The binder, an antibody Fv, covers a mostly helical surface on an HTH arsR-type domain-containing protein from unclassified Euryarchaeota. Acidic side chains and arginines lie among hydrophobic patches there, next to a loop and a short stretch of strand.

Target: MDDEIYVLHARVCKSLSSPLRLRILDLLRDGERSVSELVSLTGVSQPNLSLQLRFLWDNGVLERTRMGTAVRYRVAHPEIFEAIDIFRTILAKKLAREHQLTRRGTPR

Starting Fv: VH: EVQLVESGGGLVQPGGSLRLSCAASGFTVSGYIMSWVRQAPGKGLEWVSLIYSSSYTKYADSVKGRFIISRDNSKNTLYLQMNSLRAEDTAVYYCARGQNYLGWGVWGQGTTVTVSS VL: DIQLTQSPSFLSASVGDRVTITCRASQGVLNNLAWYQQKPGKAPKLLIYGVSNLDSGVPSRFSGSGSGTEFKLTISSLQPEDFATYYCQQGTFLFPWTFGQGTRLEIK

Structure prediction before any mutation:
């Protein structure tokens, strides 16, 4: 029995289970960005952001290039954006259903 | 400072081919998602194609199989190869750069393609 | 495919008026909704991205709102330079990118 595929698959999915990592991925939909650009856009400390970027890079979600002393990140496989968008379609349906169930709430 | 300039439009017969170019300045084209958007005379905007990387491109159904988006990083230029052209492909073709969560924030001036016999 | 329908298709208004243009989607859209302004003979100009965020340099009289399947562009006090055609747009890595049919805003 080869369980390796389940472990590898779970690691990719874990990359998508953090609000900060999802926000980083959204910022990379337009192309590559440097660490300093991502710090500025997220407002997150550079040490924390670097840990998140390292996690994404280690799991093959991001690739990087050096430009002088600056490192620029991009998504290695843009198909991950399709997966995220499927999850967001599911989320949109869930939220619409929840809104219908609560739209007649008690007036205050 | 950031600029896109399209070229290569013209008159072509149905079934013919044409290659559009989009020269970029002030940024590196390979670092951004890039797109072609067209507008037929008197009509609205229609997305045509995008490229995120050499291995990730997408096309509108109306052009799939006939149009090929590509880029040449050494020339900082985006291309659209248009084959098997039809009258309904007549439009102004704009190139655009992604910005702000897949908004197209930088546009060229457009180049006109007329497909007519 | 996600169809976007704008209303009204044509609007006549005076300088100083408050106007609202509505964009309805054939299915739910979360945060990938943008608005563009286009003047005759010119390329479109991005006004609003992510439903409600103004692009750099866009006057604060423009605002975007909405969720689910209904989105609005509001101009709080029309200026002479605001007479143009306006388009909404959605696009994700999952669905083909689509624009609304446009709303032409003319001087009364």
């Amino acid at each position: 029995m080869d369980d390796e595929i389940y472990v590898l698959h779970a690691r990719v999915c874990k990359s998508l289970s953090s609000p900060l990592r999802l926000r980083i991925l959204d910022l990379l939909r337009d192309g590559e960005r440097s660490v300093s650009e991502l710090v500025s856009l997220t407002g997150v400390s550079q040490p924390n952001l670097s840990l998140q970027l390292r996690f994404l890079w280690d799991n093959g979600v991001l690739e990087r290039t050096r430009m002088g002393t600056a490192v620029r990140y991009r998504v290695a496989h843009p198909e991950i954006f399709e997966a995220i968008d499927i999850f967001r379609t599911i989320l949109a349906k869930k939220l619409a259903r929840e809104h219908q169930l609560t739209r007649r709430g008690t007036p205050r | 400072e950031v600029q896109l300039v399209e070229s290569g439009g013209g008159l072509v017969q149905p079934g013919g081919s044409l290659r559009l170019s989009c020269a970029a300045s002030g940024f590196t084209v390979s670092g951004y998602i890039m797109s072609w958007v067209r507008q037929a005379p008197g009509k609205g905007l229609e997305w045509v194609s995008l490229i995120y990387s050499s291995s990730y491109t997408k096309y509108a159904d109306s052009v799939k199989g006939r149009f090929i988006i590509s880029r040449d990083n050494s020339k900082n230029t985006l291309y659209l190869q248009m084959n098997s052209l039809r009258a309904e492909d007549t439009a102004v073709y704009y190139c655009a750069r992604g910005q702000n969560y897949l908004g197209w924030g930088v546009w060229g001036q457009g180049t006109t393609v007329t497909v007519s016999s | 495919d996600i169809q976007l329908t704008q209303s009204p298709s044509f609007l006549s208004a005076s300088v100083g008026d408050r106007v609202t243009i509505t964009c309805r989607a054939s299915q739910g859209v979360l945060n990938n909704l943008a608005w563009y302004q286009q003047k005759p003979g010119k390329a479109p100009k991005l006004l609003i991205y992510g439903v409600s965020n103004l692009d750099s340099g866009v006057p604060s009289r423009f605002s975007g709102s909405g969720s689910g399947t209904e989105f609005k562009l509001t101009i709080s006090s029309l200026q002479p330079e605001d007479f143009a055609t306006y388009y909404c747009q959605q696009g994700t890595f999952l669905f083909p990118w689509t624009f609304g049919q446009g709303t032409r805003l003319e001087i009364k």

All structures and outcomes here are computed, and none has been checked by experiment. Binder residues carry H: (heavy chain) or L: (light chain), and target residues have no prefix. Numbering is sequential along each chain and follows no antibody scheme. Each variant is compared with the reference, the best design so far.

## Variant 1

H:Y52R, H:S53F and L:F95N together make predicted affinity much lower. In the reference, H:Y52 hydrogen-bonds to the L28 backbone and lies against R29, G31, P78 and F81, while the other mutated positions make little or no contact. The variant cannot be placed reliably. Arginine may be a poor substitute for a ring in this partly hydrophobic site.

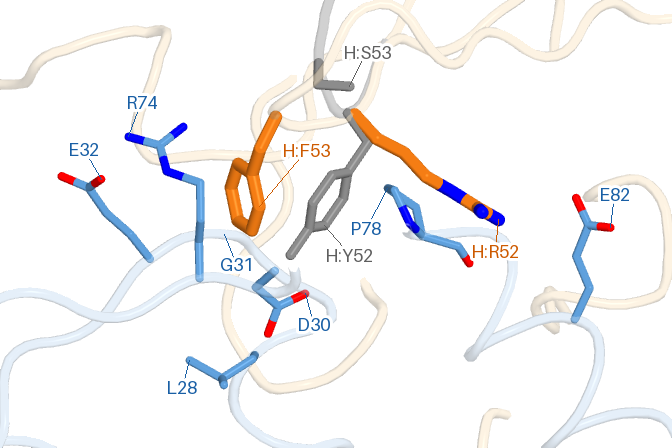
H:Y52R and H:S53F overlaid on the reference pose near L28, R74 and P78, with old side chains gray, new ones orange and target residues blue. Dashes in these pictures mark polar contacts in a single prediction; the text follows the consensus of the predictions, so the two can differ.

## Variant 2

Combining H:Y52D, L:L30Y and L:F93V is expected to hurt badly. The binding mode becomes uncertain. Besides the H:Y52 ring, the mutations replace the leucine that meets R88, L91 and A92, and the phenylalanine that rests on R29, F81 and E82. Any of these changes could be responsible.

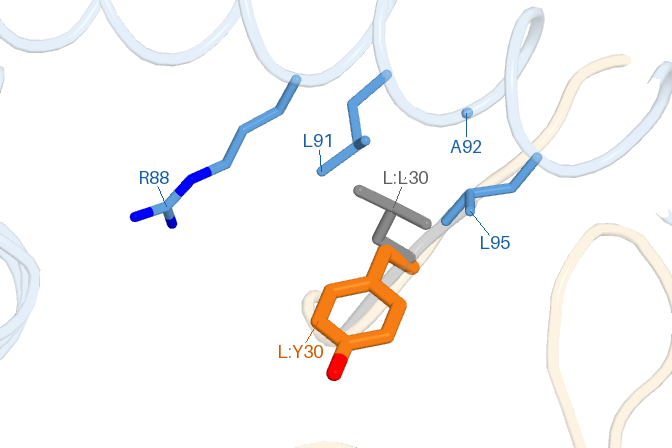
L:L30Y overlaid on the reference pose beside R88, L91, A92 and L95.

## Variant 3

With H:Y52W and H:L102G, predicted affinity is lower. Tryptophan keeps G31, P78 and F81 and reaches R74 and V75, but gives up R29 and the L28 hydrogen bond. Glycine loses the leucine's contacts with R29 and D30, and H:Y101 also loses its backbone bond to D30. New hydrogen bonds to R74, R33 and D26 apparently do not compensate.

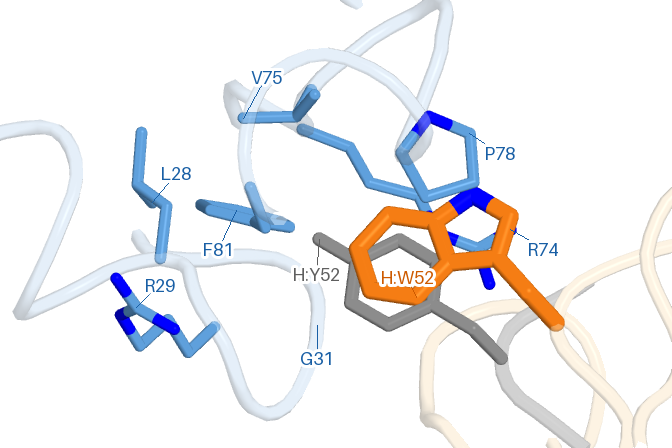
H:Y52W among L28, R29, G31, R74, V75, P78 and F81.

## Variant 4

H:I33L, H:Q99H and H:Y101I leave predicted affinity about the same, and the reference stays. Positions H:33 and H:101 keep their backbone hydrogen bonds to D30, and H:99 still only grazes it. H:I101 touches D26, as the tyrosine does, and adds L27. Bonds made by the main chain can survive a change of side chain, which may explain the tolerance.

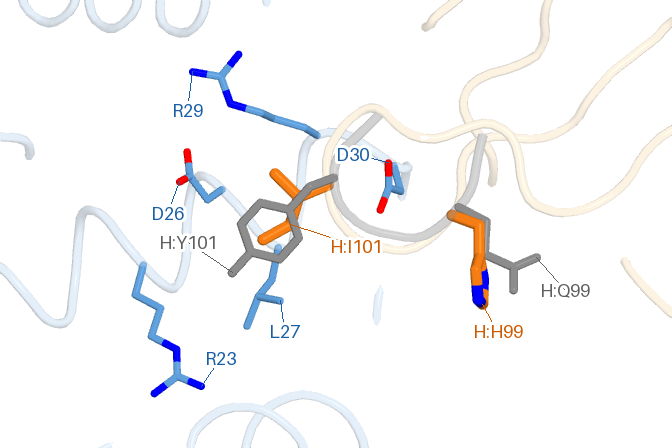
H:Y101I and H:Q99H near D26, L27, R29 and D30.

## Variant 5

The set H:G31N, H:K58R and H:Y101G is expected to hurt. H:N31 keeps the backbone bond to E32, and H:R58 keeps the salt bridge to E82. Glycine at H:101 still bonds to D30 but no longer covers D26, and neighboring H:L102 loses R29 and D30. A more flexible CDR-H3 is one possible cause.

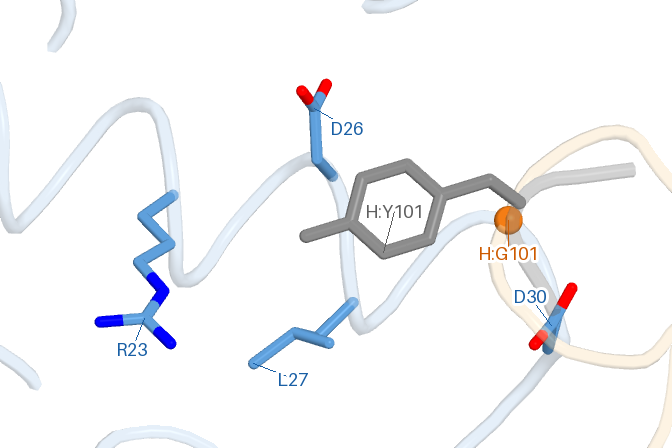
H:Y101G near R23, D26, L27 and D30.

## Variant 6

Predicted affinity is higher with H:N100T and L:L30T, and this variant becomes the reference. H:T100 loses the backbone bond to D30 and only brushes the target, while H:Q99 gains a backbone bond to R33. The smaller L:T30 keeps R88 but leaves L91 and A92, and L:T92 loses contact with D85. These changes are mostly losses and do not readily explain the gain.

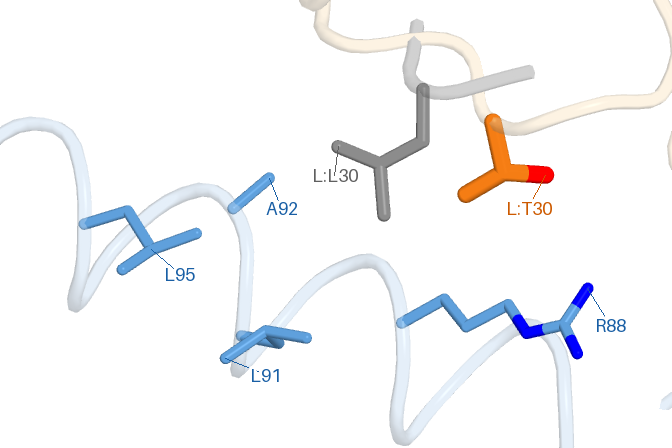
L:L30T beside R88, L91, A92 and L95.

## Variant 7

H:T100N, H:L102P and L:T30I are together expected to help, and are carried forward as the new reference. Restoring H:N100 brings back its backbone bond to D30, while the H:Q99 bond to R33 goes. L:I30 reaches L91 and A92 as well as R88, a good match for an aliphatic side chain.

H:P102 gives up the leucine's contacts, but H:Y101 shifts from D26 and L27 to lie against R29 and hydrogen-bond to it. Glycine at H:102 also lacks contacts in variant 3, so proline's contribution, if any, may be to stiffen the loop.

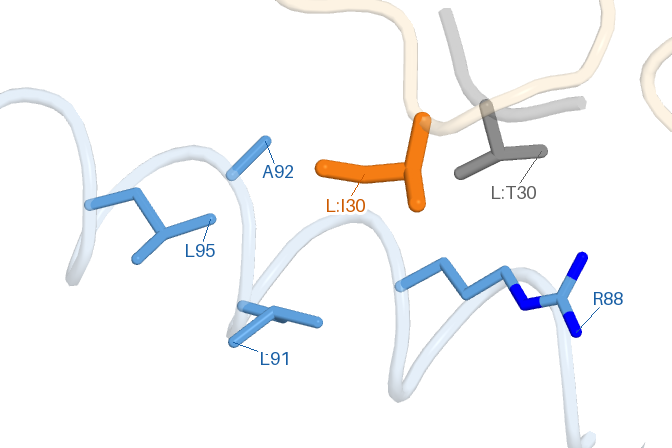
L:T30I beside R88, L91, A92 and L95.

## Variant 8

H:Y101Q with L:F93Y gives a much lower predicted affinity. Glutamine loses the tyrosine's hold on R29 and its backbone bond to D30. L:Y93 hydrogen-bonds to the R29 backbone but no longer rests against that residue. H:Y52 also loses L28, R29 and G31, bonding to the V75 backbone instead. The aromatic cluster around R29 seems to come apart.

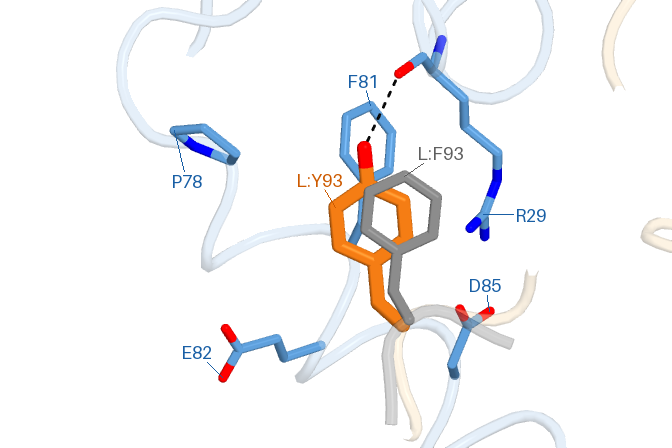
L:F93Y with R29, P78, F81, E82 and D85.

## Variant 9

Predicted affinity is far lower with H:S30G, H:Y52R and H:Y101D. No dependable pose emerges. H:S30 bonds to R74 through its backbone, which glycine could in principle still do. The likelier problem is that both tyrosines at R29 become charged residues, putting arginine near R29 and aspartate near D26 and D30.

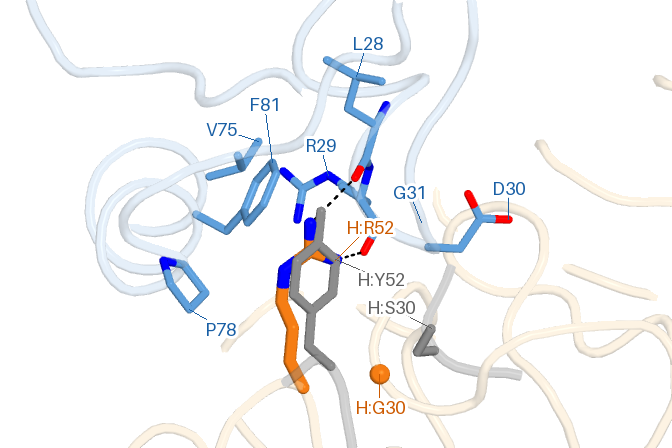
H:Y52R and H:S30G near L28, R29, D30, G31, P78 and F81.

## Variant 10

The pair H:Y32T and H:Y52F is expected to hurt greatly. The position of the Fv on the target is left unresolved. Phenylalanine keeps the ring but lacks the hydroxyl that can bond to the L28 backbone, suggesting that this group matters. However, H:Y32, which only skims D30 and G31, might support the shape of CDR-H1, so the cause remains open.

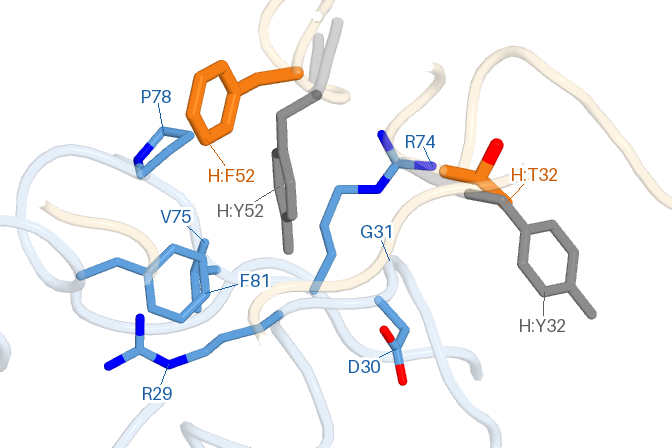
H:Y52F and H:Y32T overlaid on the reference pose near R29, D30, G31, P78 and F81.

## Variant 11

For H:Y101Q, L:F93Y and L:L94R, predicted affinity is much lower. This is variant 8 plus an arginine, which keeps the leucine's contacts with D85 and I86, drops E82 and hydrogen-bonds to T89. H:Q101 and L:Y93 again lose their packing against R29, and H:Y52 again trades L28 for V75. The added hydrogen bond does not rescue the combination.

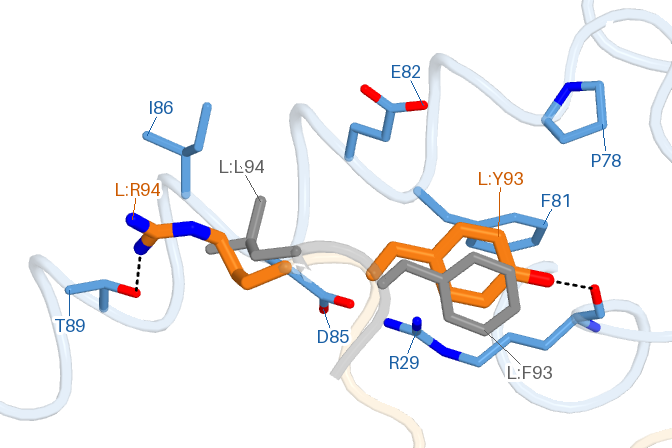
L:F93Y and L:L94R with R29, F81, E82, D85, I86 and T89.

## Variant 12

H:G31L, H:Y56L and H:G98A are expected to hurt severely. The modelled complex is too uncertain to read new contacts from. In the reference, H:Y56 lies along P78, E79 and E82 and hydrogen-bonds to E82, a bond the leucine side chain cannot make. Enlarging the glycines next to E32 and D30 could also crowd the interface.

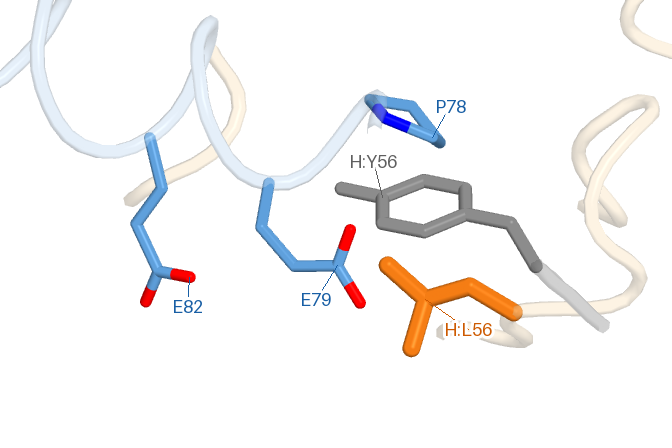
H:Y56L beside P78, E79 and E82.

## Variant 13

Introducing H:Y32F, H:Y56N and L:L94I leaves predicted affinity far lower. Again no arrangement on the target is convincing. Asparagine can form hydrogen bonds but is probably too short to replace tyrosine across P78, E79 and E82. The other mutations look conservative, although isoleucine's branching could alter how L:94 fits against E82, D85 and I86.

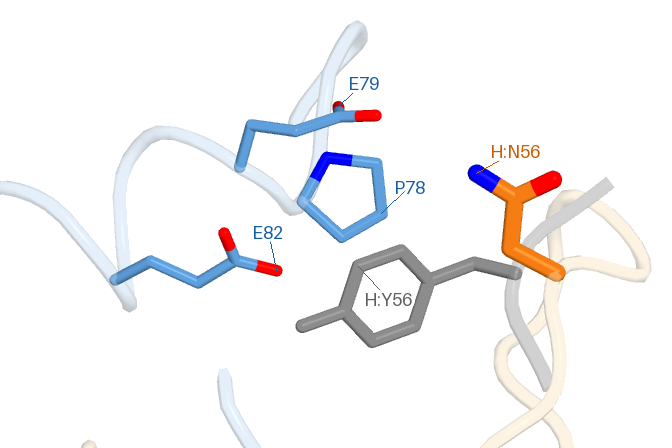
H:Y56N overlaid on the reference pose beside P78, E79 and E82.

## Variant 14

Much lower predicted affinity follows from H:Q99G, L:N32S and L:F93V. Valine keeps F81, E82 and the backbone bond to D85 but does not reach R29, and L:I30 loses L91. Position L:32 makes no steady contact with either side chain. H:G99 gains backbone bonds to D30 and R33, and L:T92 bonds to D85, yet the lost packing may count for more.

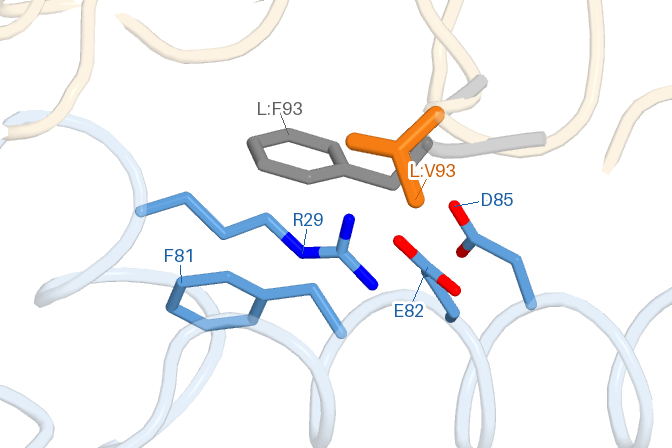
L:F93V with R29, F81, E82 and D85.

## Variant 15

H:N100Y together with L:F93Y is expected to hurt. H:Y100 loses the backbone bond to D30 and makes only glancing contact, while H:Q99 bonds to R33. Variant 6 shows the same exchange of bonds with higher predicted affinity, so that alone is a weak explanation. L:Y93 keeps the phenylalanine's contacts and adds a bond to the R29 backbone. Burying its hydroxyl may carry a cost, but the contacts do not settle this.

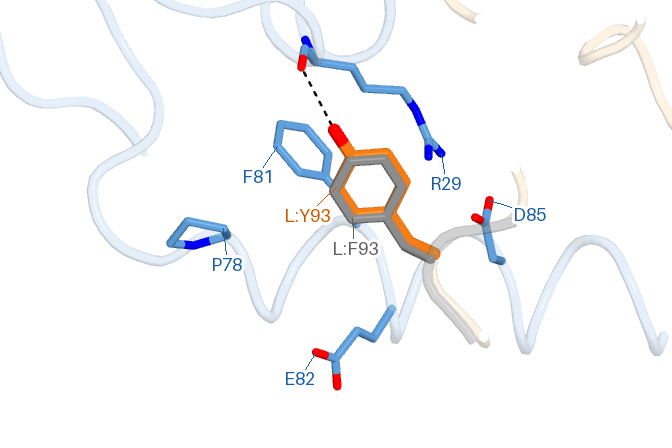
L:F93Y against R29, P78, F81, E82 and D85.

## What the target wants

The best design is variant 7, with higher predicted affinity than the start and a confidently modelled interface. Its net mutations are H:L102P and L:L30I.

Final Fv: VH: EVQLVESGGGLVQPGGSLRLSCAASGFTVSGYIMSWVRQAPGKGLEWVSLIYSSSYTKYADSVKGRFIISRDNSKNTLYLQMNSLRAEDTAVYYCARGQNYPGWGVWGQGTTVTVSS VL: DIQLTQSPSFLSASVGDRVTITCRASQGVINNLAWYQQKPGKAPKLLIYGVSNLDSGVPSRFSGSGSGTEFKLTISSLQPEDFATYYCQQGTFLFPWTFGQGTRLEIK

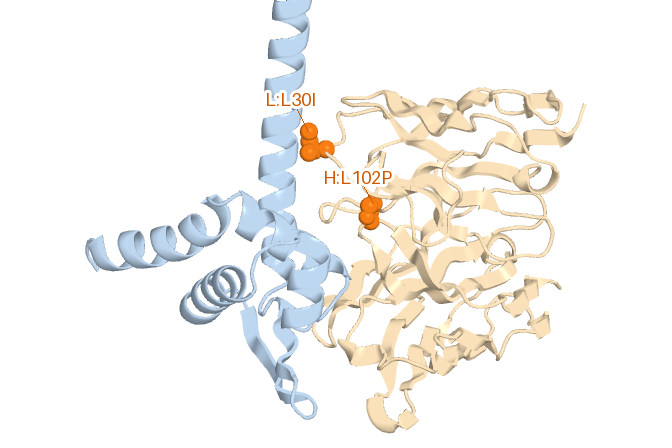
The whole final complex, with the target pale blue, the binder pale orange and side chains that differ from the start as orange spheres.

The predictions favor aromatic rings around R29 and the neighboring P78 and F81 patch: tyrosine at H:52, with its bond to the L28 backbone, phenylalanine at L:93, and tyrosine at H:101, where isoleucine is tolerated in an earlier background. They also favor keeping H:Y56 and a positive charge at H:58 for E82. Aliphatic side chains at L:30 and L:94 suit the helix running from E82 to A92.

Main-chain hydrogen bonds tie H:S30 to R74, H:G31 to E32, L:F93 to D85, and H:I33, H:N100 and H:Y101 to D30. Loop shape therefore probably matters, and H:P102 may help to hold it.

The predictions argue against replacing H:Y52, H:Y56 or L:F93, even with a similar ring, and against glycine, glutamine or aspartate at H:101. Extra hydrogen bonds generally do not make up for lost packing at R29. Because every variant combines mutations, these preferences for individual positions remain inferences.